Edits to a minibinder against a Sphingomonas DUF3828 protein

The surface that this 94-residue helical minibinder covers on its target, a DUF3828 domain-containing protein from Sphingomonas, consists mostly of loops. They present a nonpolar alanine and isoleucine among polar side chains, including an arginine, a glutamine and two aspartates.

Target sequence: MRWRAASLLVAAGWLWAGVAPAAQQSAEDYVLSIYEVLPDSDWTKLHYAPKLDVLIRRDQACAKATRAICRLDFDPLCGCQDFAGDYRLESIRSLSATRVEVVIDNGGRQVITIDLEPLGARWAIADIHHKDVPSLVALLSRDVSKE

Starting binder sequence: GEELERAFEEELEGMSQELQYALYQFLRKVLRKGPENYAKLAAEFLEEVRREFDEESVEKIKEVLEKAKGGKREEFRVLFRIVREGHKRKARER

A model of the two together, with the target as the first chain:
């Protein structure tokens, strides 16, 4: 009976302790960690949700096989080609538990919305949105061999 | 300036779609890593071209790499746009 009571307390403790990992792993904090070092990062190696990951890999395979641009010809995290050394992260805010708005300045102001989903104990990027690309998933889903 | 851009456009006229894509990828890497890495990146790119393309392509790339040597970030942005748009145009013609 006492060992089961201790097990129940541990289980209850684990439920409430799960809040602490979620607090450290909030979608906002996760996105902040990406955007703080964006100019030095390789966006192709970020942690993507399965659907987006497959689409990115498909576009990379298309470009390799055809030796040509298939769909994506910019960095989707910034909507840009490069960082001019004047990159600034202006703000980050949660729109919901799984949606984060990012504002950067990189030769102009850019507003980016990141959709996230939990994947195991970590966040994964599910989609990216900005003015010129309403949905990265939609862009990468297009058929480039459409005659 | 304008003289460098014109010289680049002239060299591009004779490049295949595939060689233009390779050059596009090289210039993107120069912009991402910074022009201070140009010498190393150019040497690696030239070795890639030697492995994958014919001697005529290698000579065209040597010319382009010499003309772009010492370029600043803004100059590389312009060259990158020229190559990207030319490559996209040639790809549409297929």
């Amino acid at each position: 009976m006492r060992w089961r009571a201790a097990s129940l307390l541990v289980a209850a403790g684990w439920l409430w302790a799960g809040v602490a990992p979620a607090a450290q792993q909030s979608a906002e904090d996760y996105v902040l960690s990406i955007y703080e070092v964006l100019p030095d990062s390789d966006w192709t190696k970020l942690h993507y949700a399965p659907k987006l990951d497959v689409l990115i890999r498909r576009d990379q395979a298309c470009a390799k096989a055809t030796r040509a641009i298939c769909r994506l010809d910019f960095d989707p995290l910034c909507g840009c080609q490069d960082f001019a050394g004047d990159y600034r992260l202006e703000s980050i805010r949660s729109l919901s538990a799984t949606r984060v708005e990012v504002v950067i300045d990189n030769g102009g102001r850019q507003v980016i919305t990141i959709d996230l989903e939990p994947l195991g104990a970590r966040w994964a990027i599910a989609d990216i949105h900005h003015k010129d690309v309403p949905s990265l998933v939609a862009l990468l889903s297009r058929d480039v061999s459409k005659e | 300036g304008e003289e460098l851009e014109r010289a680049f456009e002239e060299e591009l006229e004779g490049m295949s779609q595939e060689l233009q894509y390779a050059l596009y990828q090289f210039l993107r890497k120069v912009l991402r890593k910074g022009p201070e890495n140009y010498a190393k990146l150019a040497a690696e790119f030239l070795e890639e071209v030697r492995r994958e393309f014919d001697e005529e392509s290698v000579e065209k790339i040597k010319e382009v790499l010499e003309k772009a040597k010492g370029g600043k970030r803004e100059e590389f942005r312009v060259l990158f746009r020229i190559v990207r748009e030319g490559h996209k145009r040639k790809a549409r013609e297929r």

The binder meets these loops with its second and fifth helices. Every structure and outcome here is computed, and none comes from a binding experiment. Each candidate is made from the best design so far, and edited residues always belong to the binder.

1. This candidate has phenylalanine in place of Tyr24, leucine in place of Phe80 and glutamine in place of Arg84. Tyr24 rests on target Ile69 and Phe80 on target Gln81, while Arg84 grazes both of those and target Asp73. In predicted standing, the candidate outperforms the starting design, and its edits are kept. Phe24 and Leu80 retain their partners, Gln84 packs against and hydrogen-bonds to Asp73, and binder Arg73 gains contact with target Ala84. The shorter amide may fit Asp73 better than arginine does, though its share is not isolated.

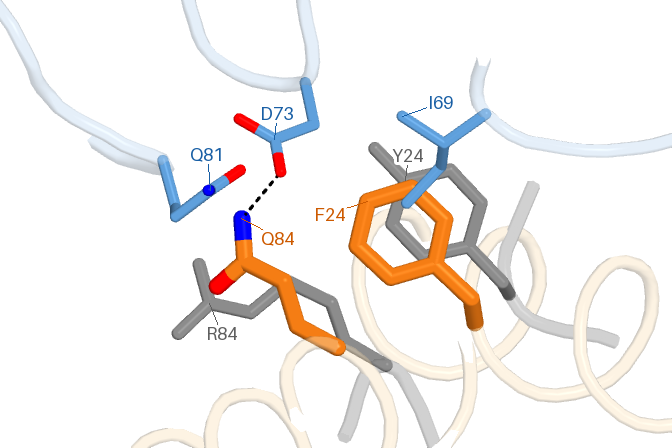
Glutamine in place of Arg84 and phenylalanine in place of Tyr24 near target Ile69, Asp73 and Gln81, with old side chains gray, new ones orange and target residues blue. These views use one predicted model apiece and draw its polar contacts as dashes; only those that persist from model to model count as bonds in the text.

2. Methionine goes in place of Leu31, which lies against target Asp82, and tyrosine in place of Phe53, which brushes target Arg67. Predicted binding is worse than that of the best design so far, and the edits are dropped. Met31 keeps its contact and Tyr53 adds a hydrogen bond to Arg67, so the contacts do not explain the decline.

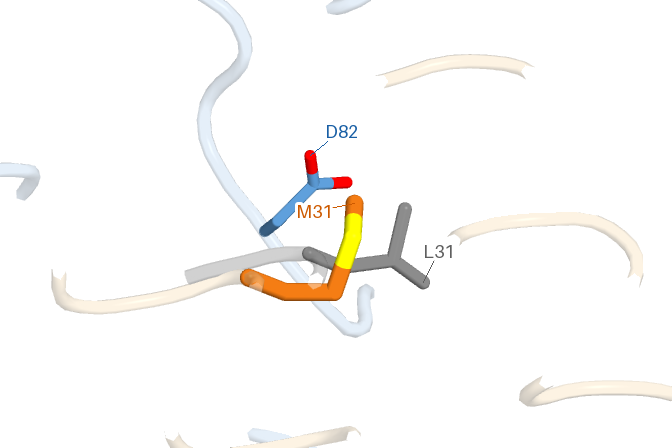
Methionine in place of Leu31, beside target Asp82.

3. The edits are isoleucine in place of Leu4, alanine in place of Lys69 and valine in place of Gly86, all positions without lasting target contact. With these built in, the target is expected to find the binder a tighter partner, and they carry forward. The new residues likewise make no steady contact, and binder Lys88 stops packing against target Ile69. Replacing a flexible glycine might steady the fifth helix, but the interface offers no explanation.

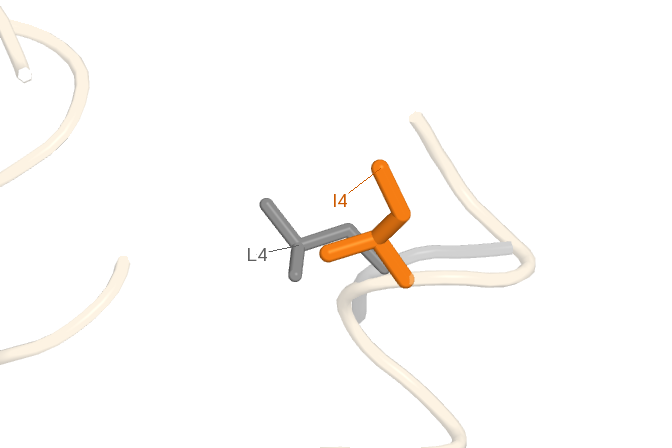
Isoleucine in place of Leu4, with no target residue near enough to draw.

4. Methionine stands in place of Gln17, phenylalanine in place of Glu18 and isoleucine in place of Leu80. The old residues touch target Ala68, Arg67 and Gln81, respectively. According to the prediction, this candidate binds far worse than the best design so far, and it is set aside. No reliable bound arrangement emerges. Two nonpolar replacements in the second helix may suit the surroundings of charged Arg67 poorly.

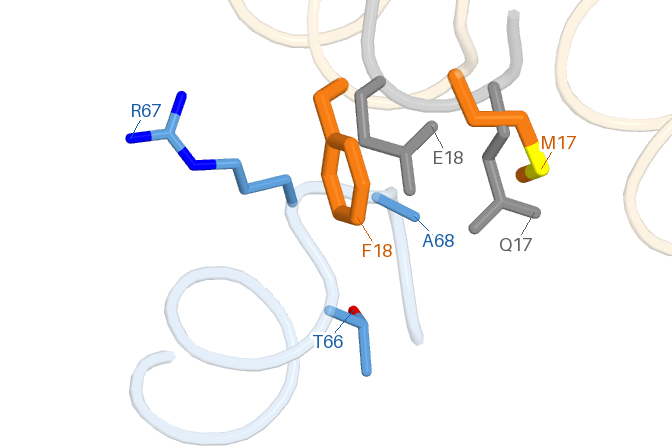
Methionine in place of Gln17 and phenylalanine in place of Glu18, near target Thr66, Arg67 and Ala68.

5. Toward the binder's C-terminus, glutamate goes in place of Arg77, glycine in place of Ala91 and glutamine in place of Arg94. Arg77 forms a salt bridge with target Asp82, Ala91 skims target Lys146, and Arg94 has no regular partner. The set is predicted to underperform the best design so far by a wide margin and is discarded. Its placement is uncertain, but a negative charge facing Asp82 would plausibly turn attraction into repulsion.

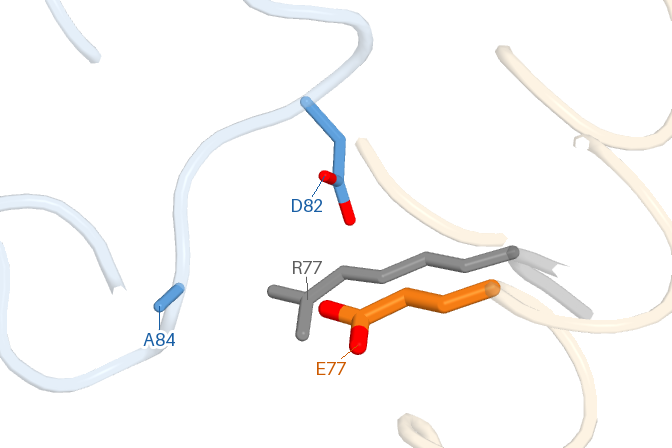
Glutamate in place of Arg77, near target Asp82 and Ala84.

6. Phenylalanine goes in place of Glu18, which leans on target Arg67, and isoleucine in place of Tyr21, which spans target Arg67, Ala68 and Ile69. Computed binding is far worse than that of the best design so far, and neither edit stays. The binder cannot be placed with confidence. Isoleucine probably cannot cover the loop as a flat ring does, although Phe18, shared with candidate 4, may also be responsible.

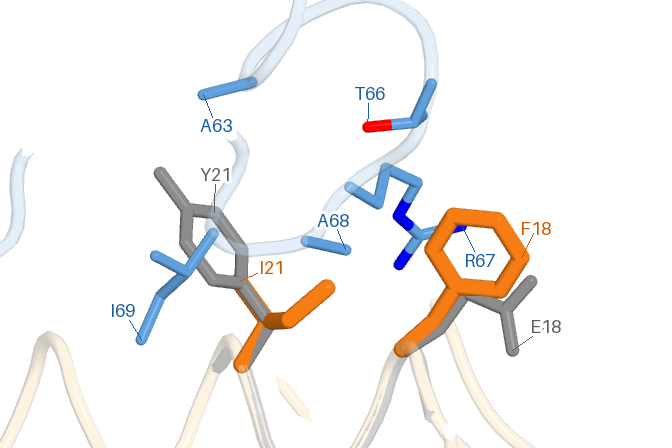
Isoleucine in place of Tyr21 and phenylalanine in place of Glu18, overlaid on the earlier pose near target Arg67, Ala68 and Ile69.

7. This candidate carries alanine in place of Gln17, isoleucine in place of Leu31 and arginine in place of Gln84. Gln17 touches target Ala68, Leu31 touches target Asp82, and Gln84 hydrogen-bonds to both backbone and side chain of target Asp73. The target is expected to find this a far looser partner, so the edits are dropped. The modelled complex is too uncertain to supply contacts, but losing glutamine's paired bonds is a plausible cause.

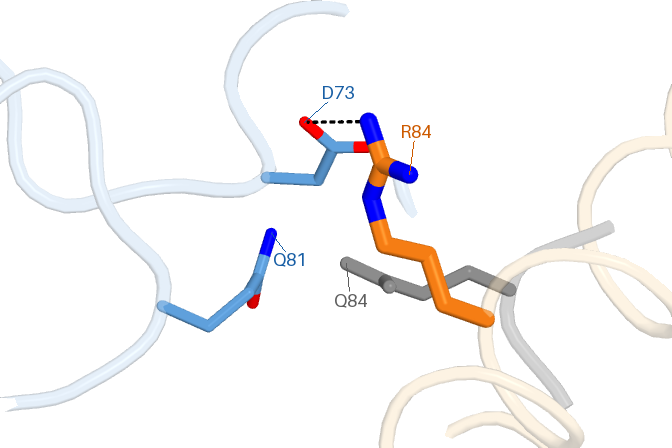
Arginine in place of Gln84, near target Asp73 and Gln81.

8. Methionine goes in place of Glu52, histidine in place of Lys88 and lysine in place of Ala91. Glu52, in the third helix, forms a salt bridge with target Arg67, Lys88 forms one with target Asp73, and Ala91 just reaches target Lys146. The prediction has this candidate binding far worse than the best design so far, and it is not kept. It finds no dependable position. The edits likely sacrifice both charge pairs while bringing a positive charge near Lys146.

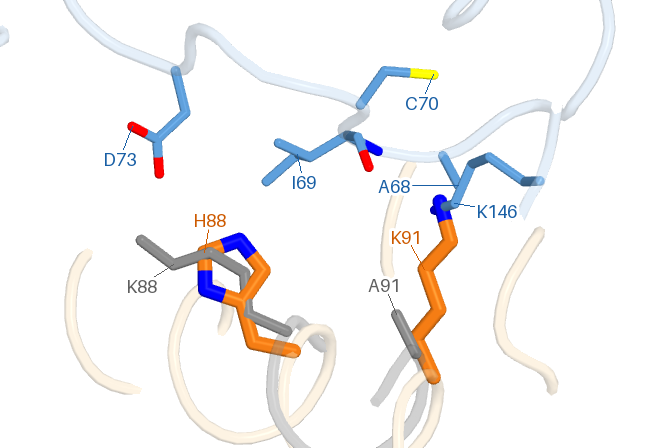
Histidine in place of Lys88 and lysine in place of Ala91, overlaid on the earlier pose near target Ile69, Asp73 and Lys146.

9. Lysine goes in place of Arg32, which hydrogen-bonds to the backbone of target Gln81, and valine in place of Ala91, which grazes target Lys146. In predicted standing, the pair far outperforms the best design so far and carries forward. Lys32 has no steady partner, while Val91 lightly touches target Ala68, Ile69 and Lys146. Binder Lys88 regains its packing against Ile69, and binder Arg94 settles against Lys146. Valine's modest extra bulk may seat the end of the fifth helix better, but neither edit is tested alone.

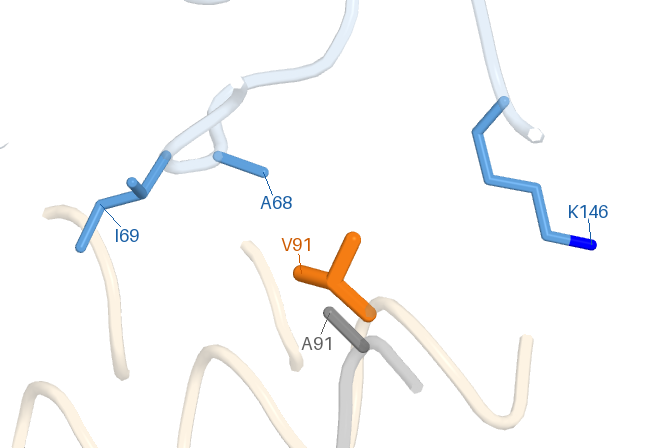
Valine in place of Ala91, near target Ala68, Ile69 and Lys146.

10. The edits are tryptophan in place of Tyr21, phenylalanine in place of Arg28 and lysine in place of Arg94. Tyr21 covers target Arg67 through Ile69, Arg28 brushes target Gln81, and Arg94 rests on target Lys146. Predicted binding is far worse than that of the best design so far, which stays unchanged. No trustworthy pose results. Tryptophan may be too large for a spot that tyrosine fits, though either lost arginine could matter.

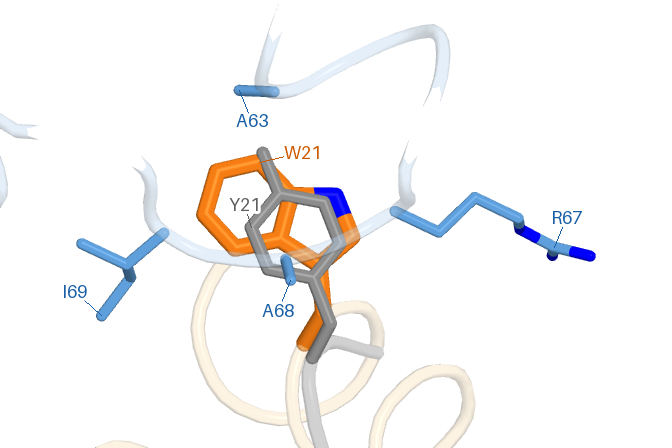
Tryptophan in place of Tyr21, near target Ala63, Arg67, Ala68 and Ile69.

11. Arginine returns in place of Gln84, the hydrogen-bonding partner of target Asp73, and alanine in place of Val91, which skims target Ala68, Ile69 and Lys146. With these reversions, the target is expected to find a far looser partner, and both are rejected. Arg84 makes a salt bridge with Asp73 and binder Arg77 adds packing against target Asp82, but glutamine's hydrogen bonds go, as does the packing gained by binder Lys88 and Arg94. An added charge pair apparently cannot offset these combined losses.

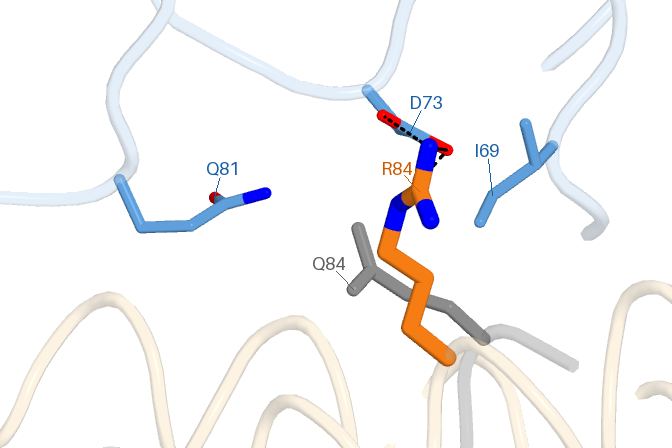
Arginine in place of Gln84, near target Ile69, Asp73 and Gln81.

12. Aspartate goes in place of Glu18, asparagine in place of Phe24 and valine in place of Arg77. Glu18 touches target Arg67, Phe24 lies on target Ile69 and Asp73, and Arg77 pairs with target Asp82. According to the prediction, the candidate binds far worse than the best design so far, and it is abandoned. Its bound geometry is unresolved. Removing both a nonpolar cover for Ile69 and a salt bridge is probably costly.

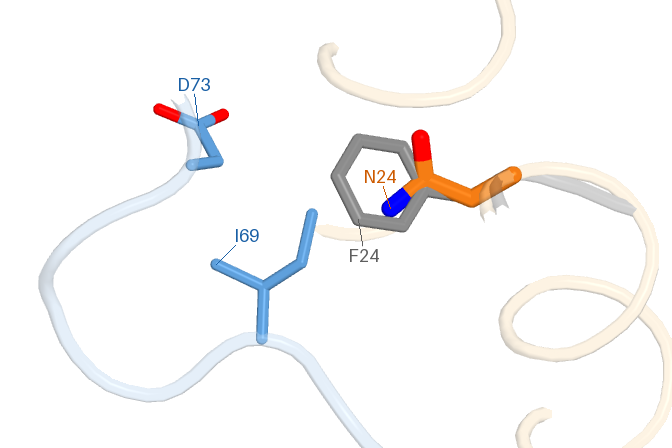
Asparagine in place of Phe24, overlaid on the earlier pose near target Ile69 and Asp73.

13. Methionine stands in place of Phe24, arginine in place of Lys88 and methionine in place of Arg94. Phe24 and Lys88 both meet target Ile69 and Asp73, and Arg94 meets target Lys146. This set's computed standing is far below the best design so far, and it is dropped. Met24 touches only Ile69, Arg88 keeps the Asp73 salt bridge but leaves Ile69, and Met94 has no lasting contact. Binder Gln84 also loses a hydrogen bond to Asp73, suggesting that this cluster depends on shape as well as charge.

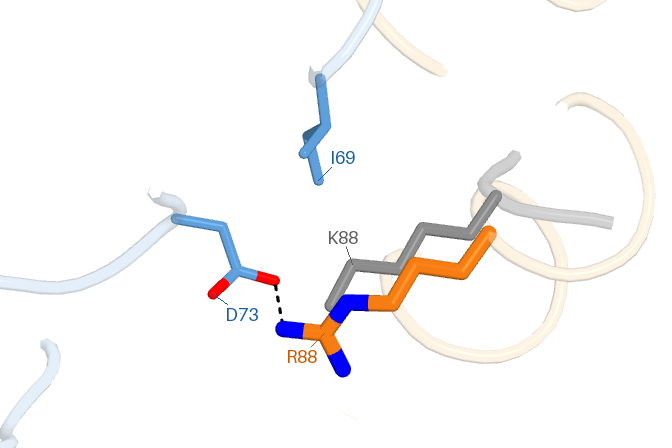
Arginine in place of Lys88, near target Ile69 and Asp73.

14. Phenylalanine goes in place of Tyr21, leucine in place of Phe53 and lysine in place of Arg77. Tyr21 lies across target Arg67 through Ile69, Phe53 grazes Arg67, and Arg77 bridges to target Asp82. Modelled binding is far worse than that of the best design so far, and the edits are discarded. Phe21 keeps its partners and adds target Ala63, and Leu53 still grazes Arg67. Lys77 touches Asp82 without a salt bridge, and binder Arg94 leaves target Lys146. These losses may outweigh new contacts from binder Glu52 and Gln84, with lysine perhaps lacking arginine's reach.

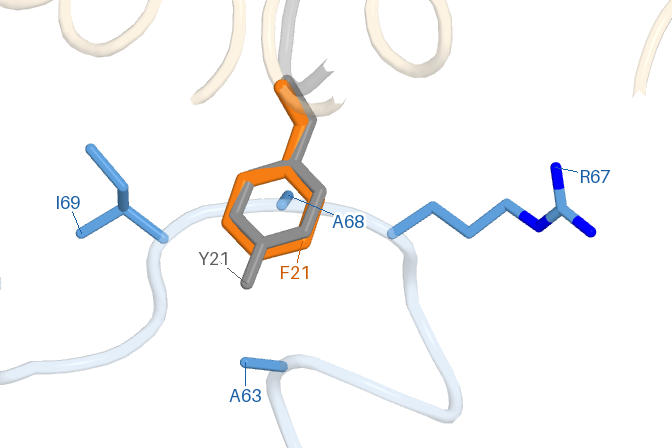
Phenylalanine in place of Tyr21, near target Ala63, Arg67, Ala68 and Ile69.

15. The edits are aspartate in place of Glu18, methionine in place of Phe53 and leucine in place of Arg73. Glu18 rests on target Arg67, Phe53 brushes it, and Arg73 pairs with target Asp82 while touching target Ala84. The target is predicted to find this a far looser partner, and the edits are not kept. Asp18 gains a salt bridge to Arg67, Met53 makes no steady contact, and binder Lys88 slips off target Ile69. Leu73 retains only Ala84, so the lost bridge to Asp82 may cost more than the new one repays.

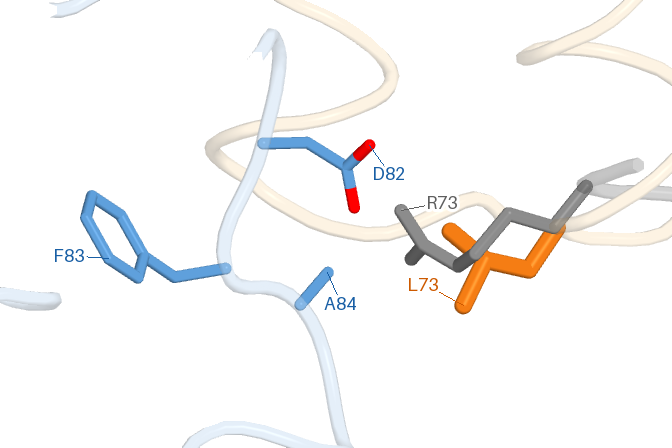
Leucine in place of Arg73, near target Asp82, Phe83 and Ala84.

The best design overall is candidate 9, which also carries the edits of candidates 1 and 3. It is predicted to bind far better than the starting design, with a confidently modelled interface.

Final binder sequence: GEEIERAFEEELEGMSQELQYALFQFLRKVLKKGPENYAKLAAEFLEEVRREFDEESVEKIKEVLEKAAGGKREEFRVLLRIVQEVHKRKVRER

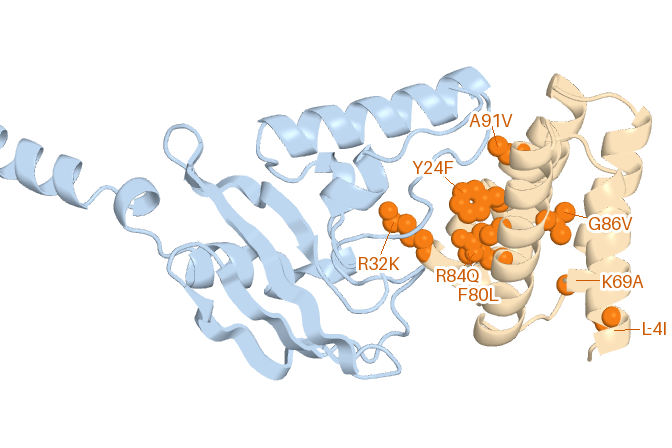
The whole final complex, with the target pale blue, the binder pale orange and side chains that differ from the start as orange spheres.

The predictions favor covering the target's Arg67 to Ile69 stretch with the rings of binder Tyr21, Phe24 and the unedited His87, bordered by polar Gln17, Glu18 and Glu52. At target Asp73, they favor the amide of binder Gln84 together with the charge of Lys88, and at target Asp82, binder arginines 73 and 77. Leucines at binder positions 31 and 80, a small nonpolar valine at 91 and arginine at 94 complete the preferred surface. Because the edits come in groups, each preference is an inference. The predictions disfavor sets that remove the partners of Asp82, replace the rings at 21 and 24, or restore arginine at 84, and even swaps that preserve charge deserve caution.